A binder for this bacterial PilZ domain-containing protein has to cover a chemically mixed surface. Nonpolar side chains on the target's strands and loops lie among hydroxyl groups, acidic residues and exposed backbone. Burying nonpolar atoms is generally favorable, but a polar group stripped of its water needs a new partner.

Target sequence: MVETRNAPRVRTAMPAHIERAGKKITCMIRDISTSGAALQFFDGTDRIPASFDLIIPEHGLKLSCRVAWRAPFRMGVMFL

Starting binder sequence: SEEIEREERRVRRMAANVLARLFRLRKLLRSLGGGSEEARRIEREMRRLMREFESIMRILEAIKKKKKQQ

The predicted pose of the binder on its target:
Amino acid sequence: MVETRNAPRVRTAMPAHIERAGKKITCMIRDISTSGAALQFFDGTDRIPASFDLIIPEHGLKLSCRVAWRAPFRMGVMFL
Amino acid sequence: SEEIEREERRVRRMAANVLARLFRLRKLLRSLGGGSEEARRIEREMRRLMREFESIMRILEAIKKKKKQQ
Repeated sequence: MVETRNAPRVRTAMPAHIERAGKKITCMIRDISTSGAALQFFDGTDRIPASFDLIIPEHGLKLSCRVAWRAPFRMGVMFL
Repeated sequence: SEEIEREERRVRRMAANVLARLFRLRKLLRSLGGGSEEARRIEREMRRLMREFESIMRILEAIKKKKKQQ
């Protein structure tokens, strides 16, 4: 097995959101790397789709994501 | 203070520029496929940008501490 070193995750505490059906679902990006992010939600994660766009308004970024793991108020995502 | 708020905005803008460039390079890297020398150069620049982003975020945390000490 060849292990490719992933970029380090940087703690960020950045506000972000997901737009779904004309509504915003607010979250906090706890850390981010070139390949993914860890997100903290204020509401439950069970109705968030497996793929979505993550919007980080402070940085003017919109990143396509796929859910890698899901916990009740947290999830890990991979950028597509 | 207005001076500290201005410093914070400047540092946030620096972080935004670095992160935007990083994800533009990521998009380019994915369009090239892996294994080429150009892809390896882009990967190295992305690692450099990520370290720069980390450094900027540390500065931002220091500014936030100053704001709380006022």

All structures and binding effects here are computed rather than measured, and they may be mistaken. The binder is a 70-residue minibinder with two helices, and at the outset it cannot be placed reliably on the target. Each design is made from the best sequence so far, called the parent, and compared with it.

The first design has methionine in place of Ala15, on the binder's first helix. Bearing this substitution, the binder is predicted to bind less strongly. Methionine offers more nonpolar reach than alanine, but neither version docks with confidence, so no contact explains the loss.

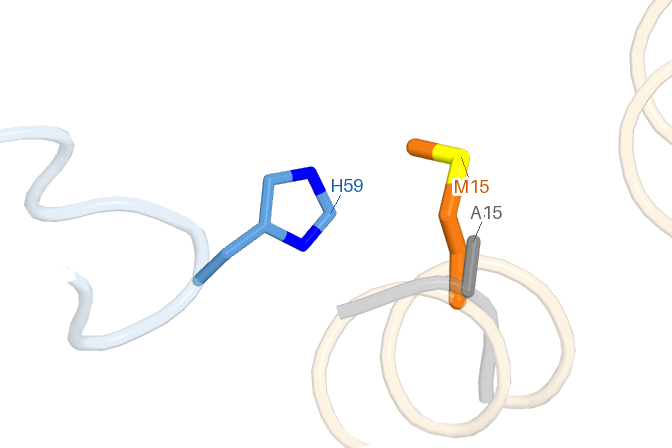
Methionine (orange) in place of Ala15 (gray) near target His59 (blue), with the parent laid onto the new pose. Dashes in these pictures mark polar contacts in a single prediction; a bond that most other predictions lack is treated as absent in the text.

Were the binder to take on tyrosine in place of Arg26, also on the first helix, the expected result would be a loss of binding. A flexible cation gives way to a neutral aromatic ring. With both poses uncertain, the cause stays open, and arginine is kept.

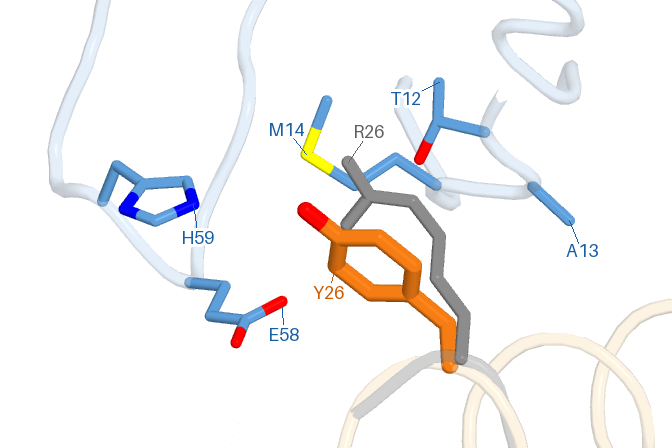
Tyrosine in place of Arg26 near target Met14, Glu58 and His59, with the parent laid onto the new pose.

Isoleucine in place of Arg12, together with tryptophan in place of Phe23, is expected to weaken the complex. The first helix loses a charge and gains a larger ring, but there is no dependable pose to interpret, and neither edit can be blamed alone.

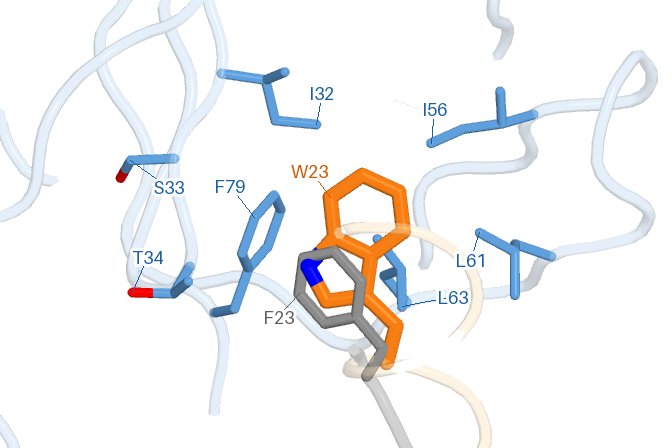
Tryptophan in place of Phe23 near target Ile32, Leu61, Leu63 and Phe79.

Bearing arginine in place of both Leu19 and Leu22, the binder is predicted to hold the target less tightly. Charged groups are costlier to bury than leucines, which may matter on this stretch of the first helix, although the docking is too uncertain to show it.

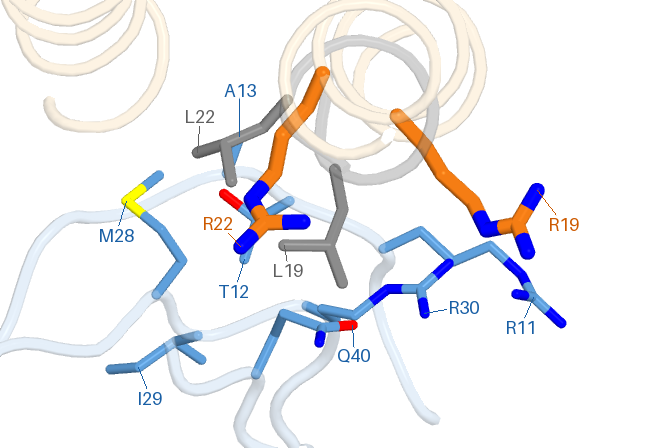
Arginines in place of Leu19 and Leu22 near target Arg11, Thr12, Met28 and Arg30, with the parent laid onto the new pose.

With serine in place of Phe23 and histidine in place of Phe53, the modelled result is a loss of binding. Each helix trades a hydrophobic ring for something more polar. Reduced nonpolar surface is a plausible cause, but again no trustworthy pose supports it. The starting sequence remains the parent.

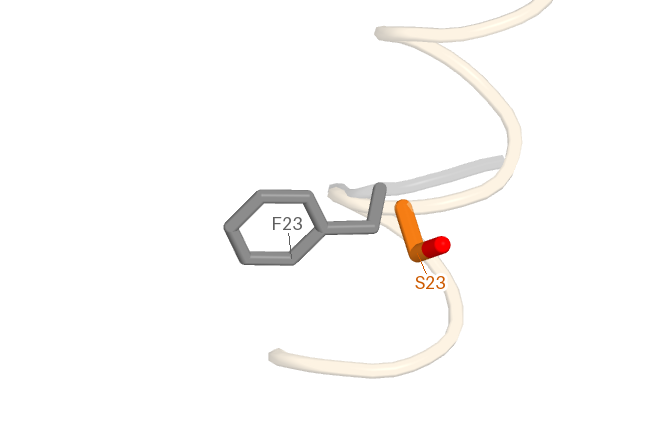
Serine in place of Phe23, with the parent laid onto the new pose and no target residue close enough to draw.

Lysine in place of Arg30, late in the first helix, is expected to strengthen the complex. The binder now takes a defined position, in which Lys30 just grazes target Leu80. The edit keeps the positive charge on a smaller end group, but so light a contact does not explain the gain. This design becomes the parent.

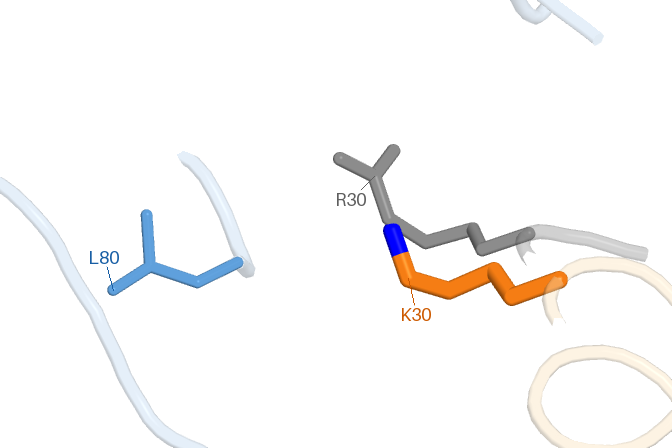
Lysine in place of Arg30 beside target Leu80.

Bearing proline in place of Gly34, the binder is predicted to bind with about the same strength. The position lies in the loop between the helices, and neither residue keeps in contact with the target. Restricting the backbone here seems to offer little, so glycine stays.

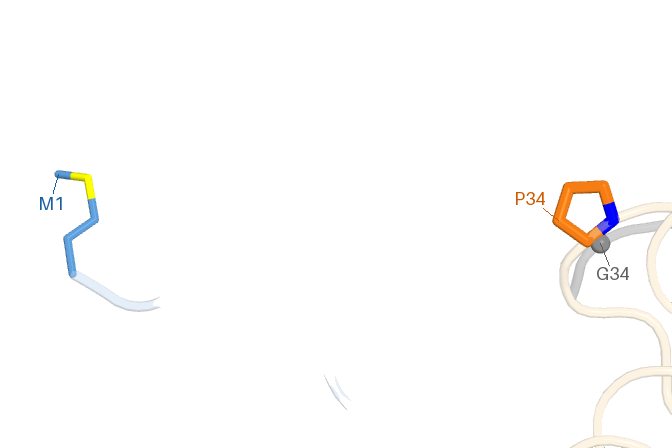
Proline in place of Gly34, shown with target Met1.

Were the binder to take on methionine in place of Phe23, the predicted result would be weaker binding. In the parent, this ring rests against target Ile32, Leu61, Leu63 and Phe79, a hydrophobic patch on the strands. With methionine, the pose becomes uncertain. Both side chains are nonpolar, which suggests that the patch favors phenylalanine's particular size and flat shape. The earlier designs containing tryptophan or serine fit that reading, though each carries a second edit.

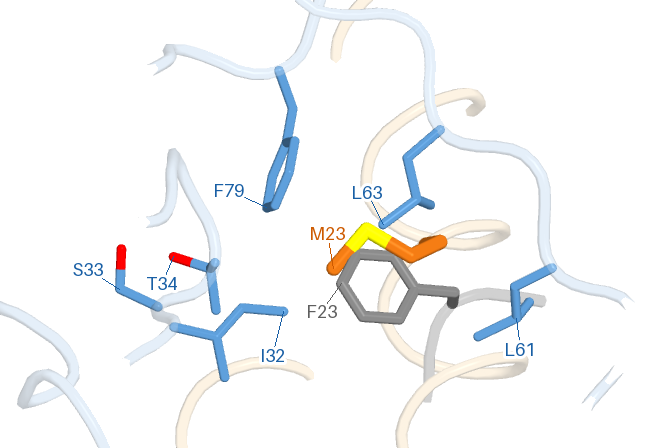
Methionine in place of Phe23 near target Ile32, Leu61, Leu63 and Phe79.

Methionine in place of Phe23, now joined by arginine in place of Glu43, is expected to weaken the complex greatly. The aromatic ring is again missing, and the binder again lacks a reliable pose. Glu43, on the second helix, has no lasting target contact in the parent. Reversing its charge appears to add to the cost of methionine, for reasons the contacts do not reveal.

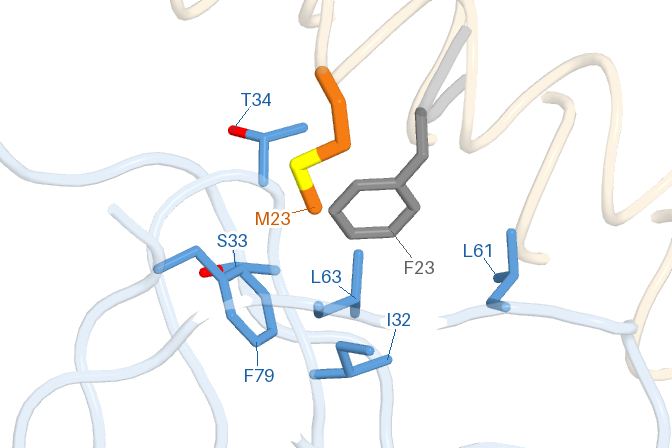
Methionine in place of Phe23 in the two-edit design, near target Ile32, Leu61, Leu63 and Phe79.

Bearing glutamine in place of Ala15, the binder has essentially unchanged predicted affinity. Like alanine, the longer polar side chain only brushes target His59. Elsewhere, binder Met50 exchanges packing against target Ile32 for Thr34, with no evident net benefit. The edit is not carried forward.

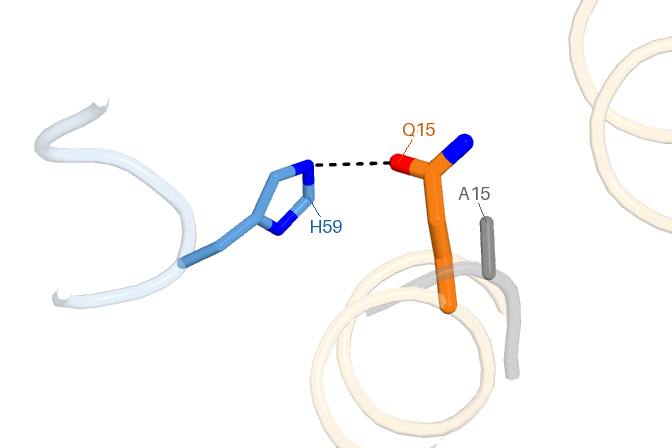
Glutamine in place of Ala15 beside target His59.

Were the binder to take on serine in place of Ala16 and leucine in place of Phe53, the computed result would be a large improvement in binding. Ser16 keeps alanine's packing against target His59 and adds a hydrogen bond to it, a natural pairing for a small hydroxyl side chain. On the second helix, Leu53 lies against target Val10, as phenylalanine does in the parent.

Other contacts shift too. Binder Arg12 now leans on target Glu58, binder Lys30 hydrogen-bonds to the backbone of target Leu80, and binder Met50 moves from target Ile32 to Thr34. The whole interface may be settling into a closer fit, and the credit cannot be divided between the edits. Both join Lys30 in the new parent.

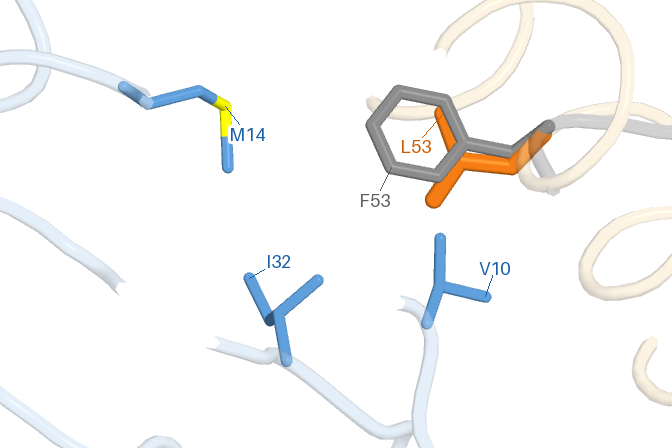
Leucine in place of Phe53 near target Val10, Met14 and Ile32.

Asparagine in place of Glu43, with phenylalanine in place of Glu54, is expected to weaken the complex severely. In the parent, Glu54 packs against target Val10 while Glu43 has no steady partner, and the edited binder cannot be docked reliably. The ring may fit poorly, or losing two acidic groups from the second helix may matter. Both glutamates stay.

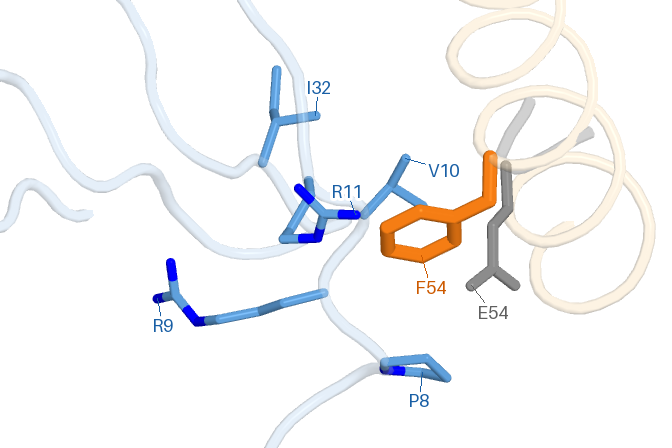
Phenylalanine in place of Glu54 near target Pro8, Arg9, Val10 and Arg11, with the variant laid onto the parent's pose.

Bearing methionine in place of Ala15 and glutamine in place of Ala20, the binder is predicted to bind more strongly. Where Ala15 scarcely reaches target His59, Met15 packs against both His59 and Met14. Gln20 replaces a residue with no steady contact and hydrogen-bonds to the backbone of target His59. Binder Leu19 shifts from target Leu61 to Met14, while binder Arg12 and Leu22 give up packing against target Glu58 and Thr34, respectively.

Longer side chains seem to bridge gaps that alanine leaves open. Yet Met15 alone is unfavorable in the starting sequence, so any benefit from it presumably depends on Gln20 or the edits already kept. The pair is carried forward.

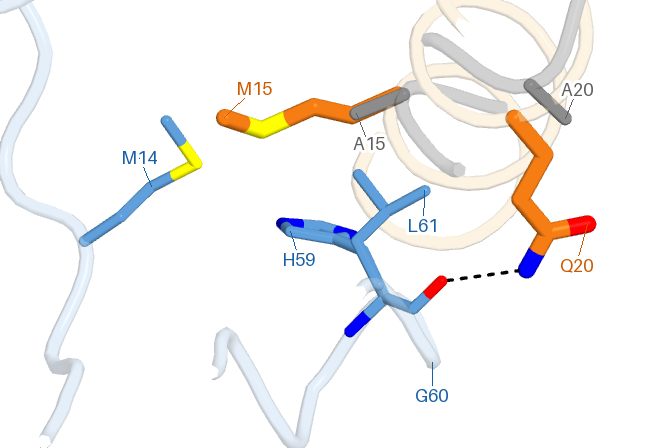
Methionine in place of Ala15 and glutamine in place of Ala20 near target Met14, His59, Gly60 and Leu61.

Were the binder to take on tyrosine in place of Met15, the expected result would be a large loss of binding. Tyrosine still contacts target His59 and adds a hydrogen bond to Thr12, but no longer packs against Met14. Binder Arg12 loses its salt bridge to target Glu58, and binder Met50 parts from target Val10 and Ser33. New packing by binder Leu19, Gln20 and Leu22 apparently fails to compensate. The rigid ring may displace the binder where flexible methionine can adapt.

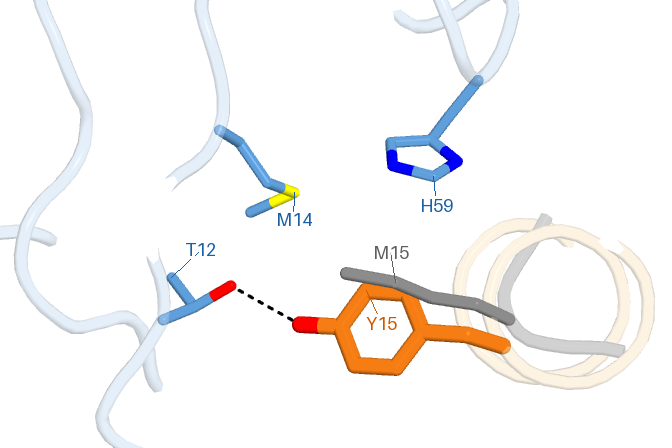
Tyrosine in place of Met15 near target Thr12, Met14 and His59.

Methionine in place of Leu22, with arginine in place of Met46, is expected to weaken the complex sharply. Both positions face target Thr34, one from each helix. Met22 packs where leucine only grazes, and Arg46 adds a hydrogen bond to the packing that methionine provides. However, binder Met15 loses target Met14, and binder Arg26 loses its hydrogen bond to the backbone of target Leu80. These local gains seem to come at the expense of more valuable contacts, and the parent stands.

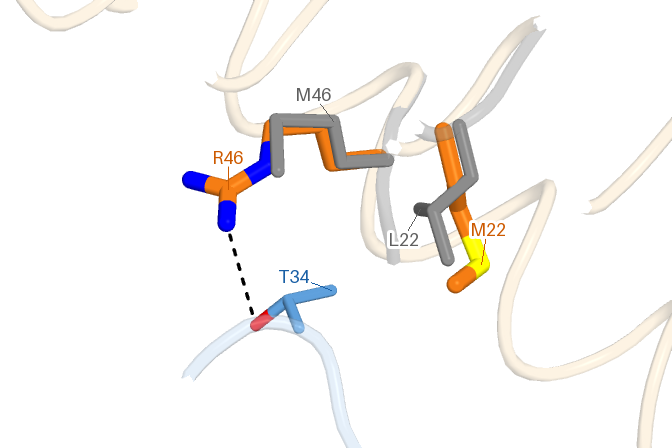
Arginine in place of Met46 and methionine in place of Leu22 around target Thr34.

Bearing phenylalanine in place of Arg40 and isoleucine in place of Arg47, the binder is predicted to bind about as strongly as the parent. Neither of these second-helix arginines has a steady target contact, and Phe40 finds none. Ile47 meets target Ala7 and binder Met50 gains target Pro8, but this extra loop packing seems to bring no net advantage. The edits are not kept.

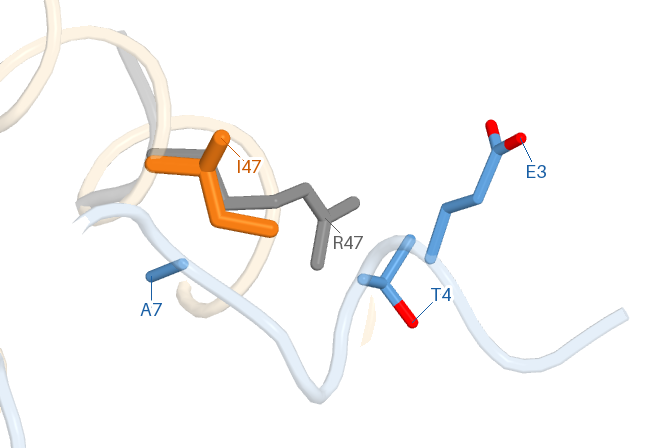
Isoleucine in place of Arg47 near target Glu3, Thr4 and Ala7.

The best design overall carries Met15, Ser16, Gln20, Lys30 and Leu53. It has a confidently modelled interface and is predicted to bind far better than the starting binder.

Final sequence: SEEIEREERRVRRMMSNVLQRLFRLRKLLKSLGGGSEEARRIEREMRRLMRELESIMRILEAIKKKKKQQ

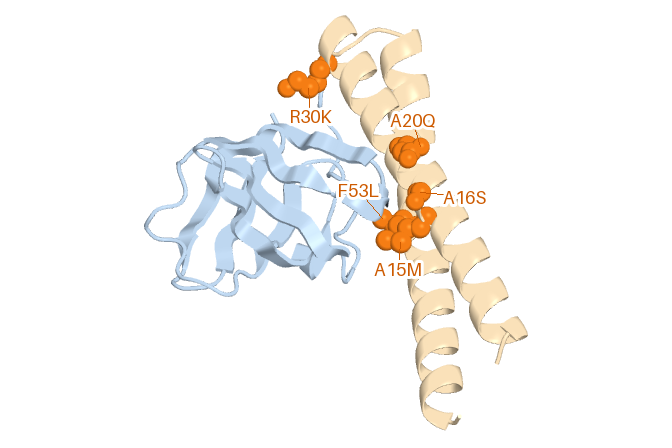
The final complex, with the target pale blue, the binder pale orange and the side chains that differ from the start as orange spheres.

The predictions favor a hydrophobic center with well-placed polar contacts around it. On the binder's first helix, this means phenylalanine at position 23, against target Ile32, Leu61, Leu63 and Phe79. Nonpolar Met15 and Leu19 cover target Met14 and His59, while a small hydroxyl at position 16 and a longer amide at 20 hydrogen-bond to that histidine. Basic residues complete the face: Arg12 pairs with target Glu58, Arg26 bonds to the backbone of target Thr34, Phe79 and Leu80, and Lys30 rests on target Leu80. On the second helix, nonpolar Met46, Met50, Leu53 and Met57, along with Glu54, cover the target loops around Val10, Thr12 and Thr34. Several of these preferences rest on paired edits or on contacts alone.

The predictions disfavor replacing binder Phe23, putting tyrosine at position 15, and the paired edits that bring arginine to position 19, 22 or 46 or remove both Glu43 and Glu54. They favor an added hydrogen bond when the main packing and polar contacts survive it.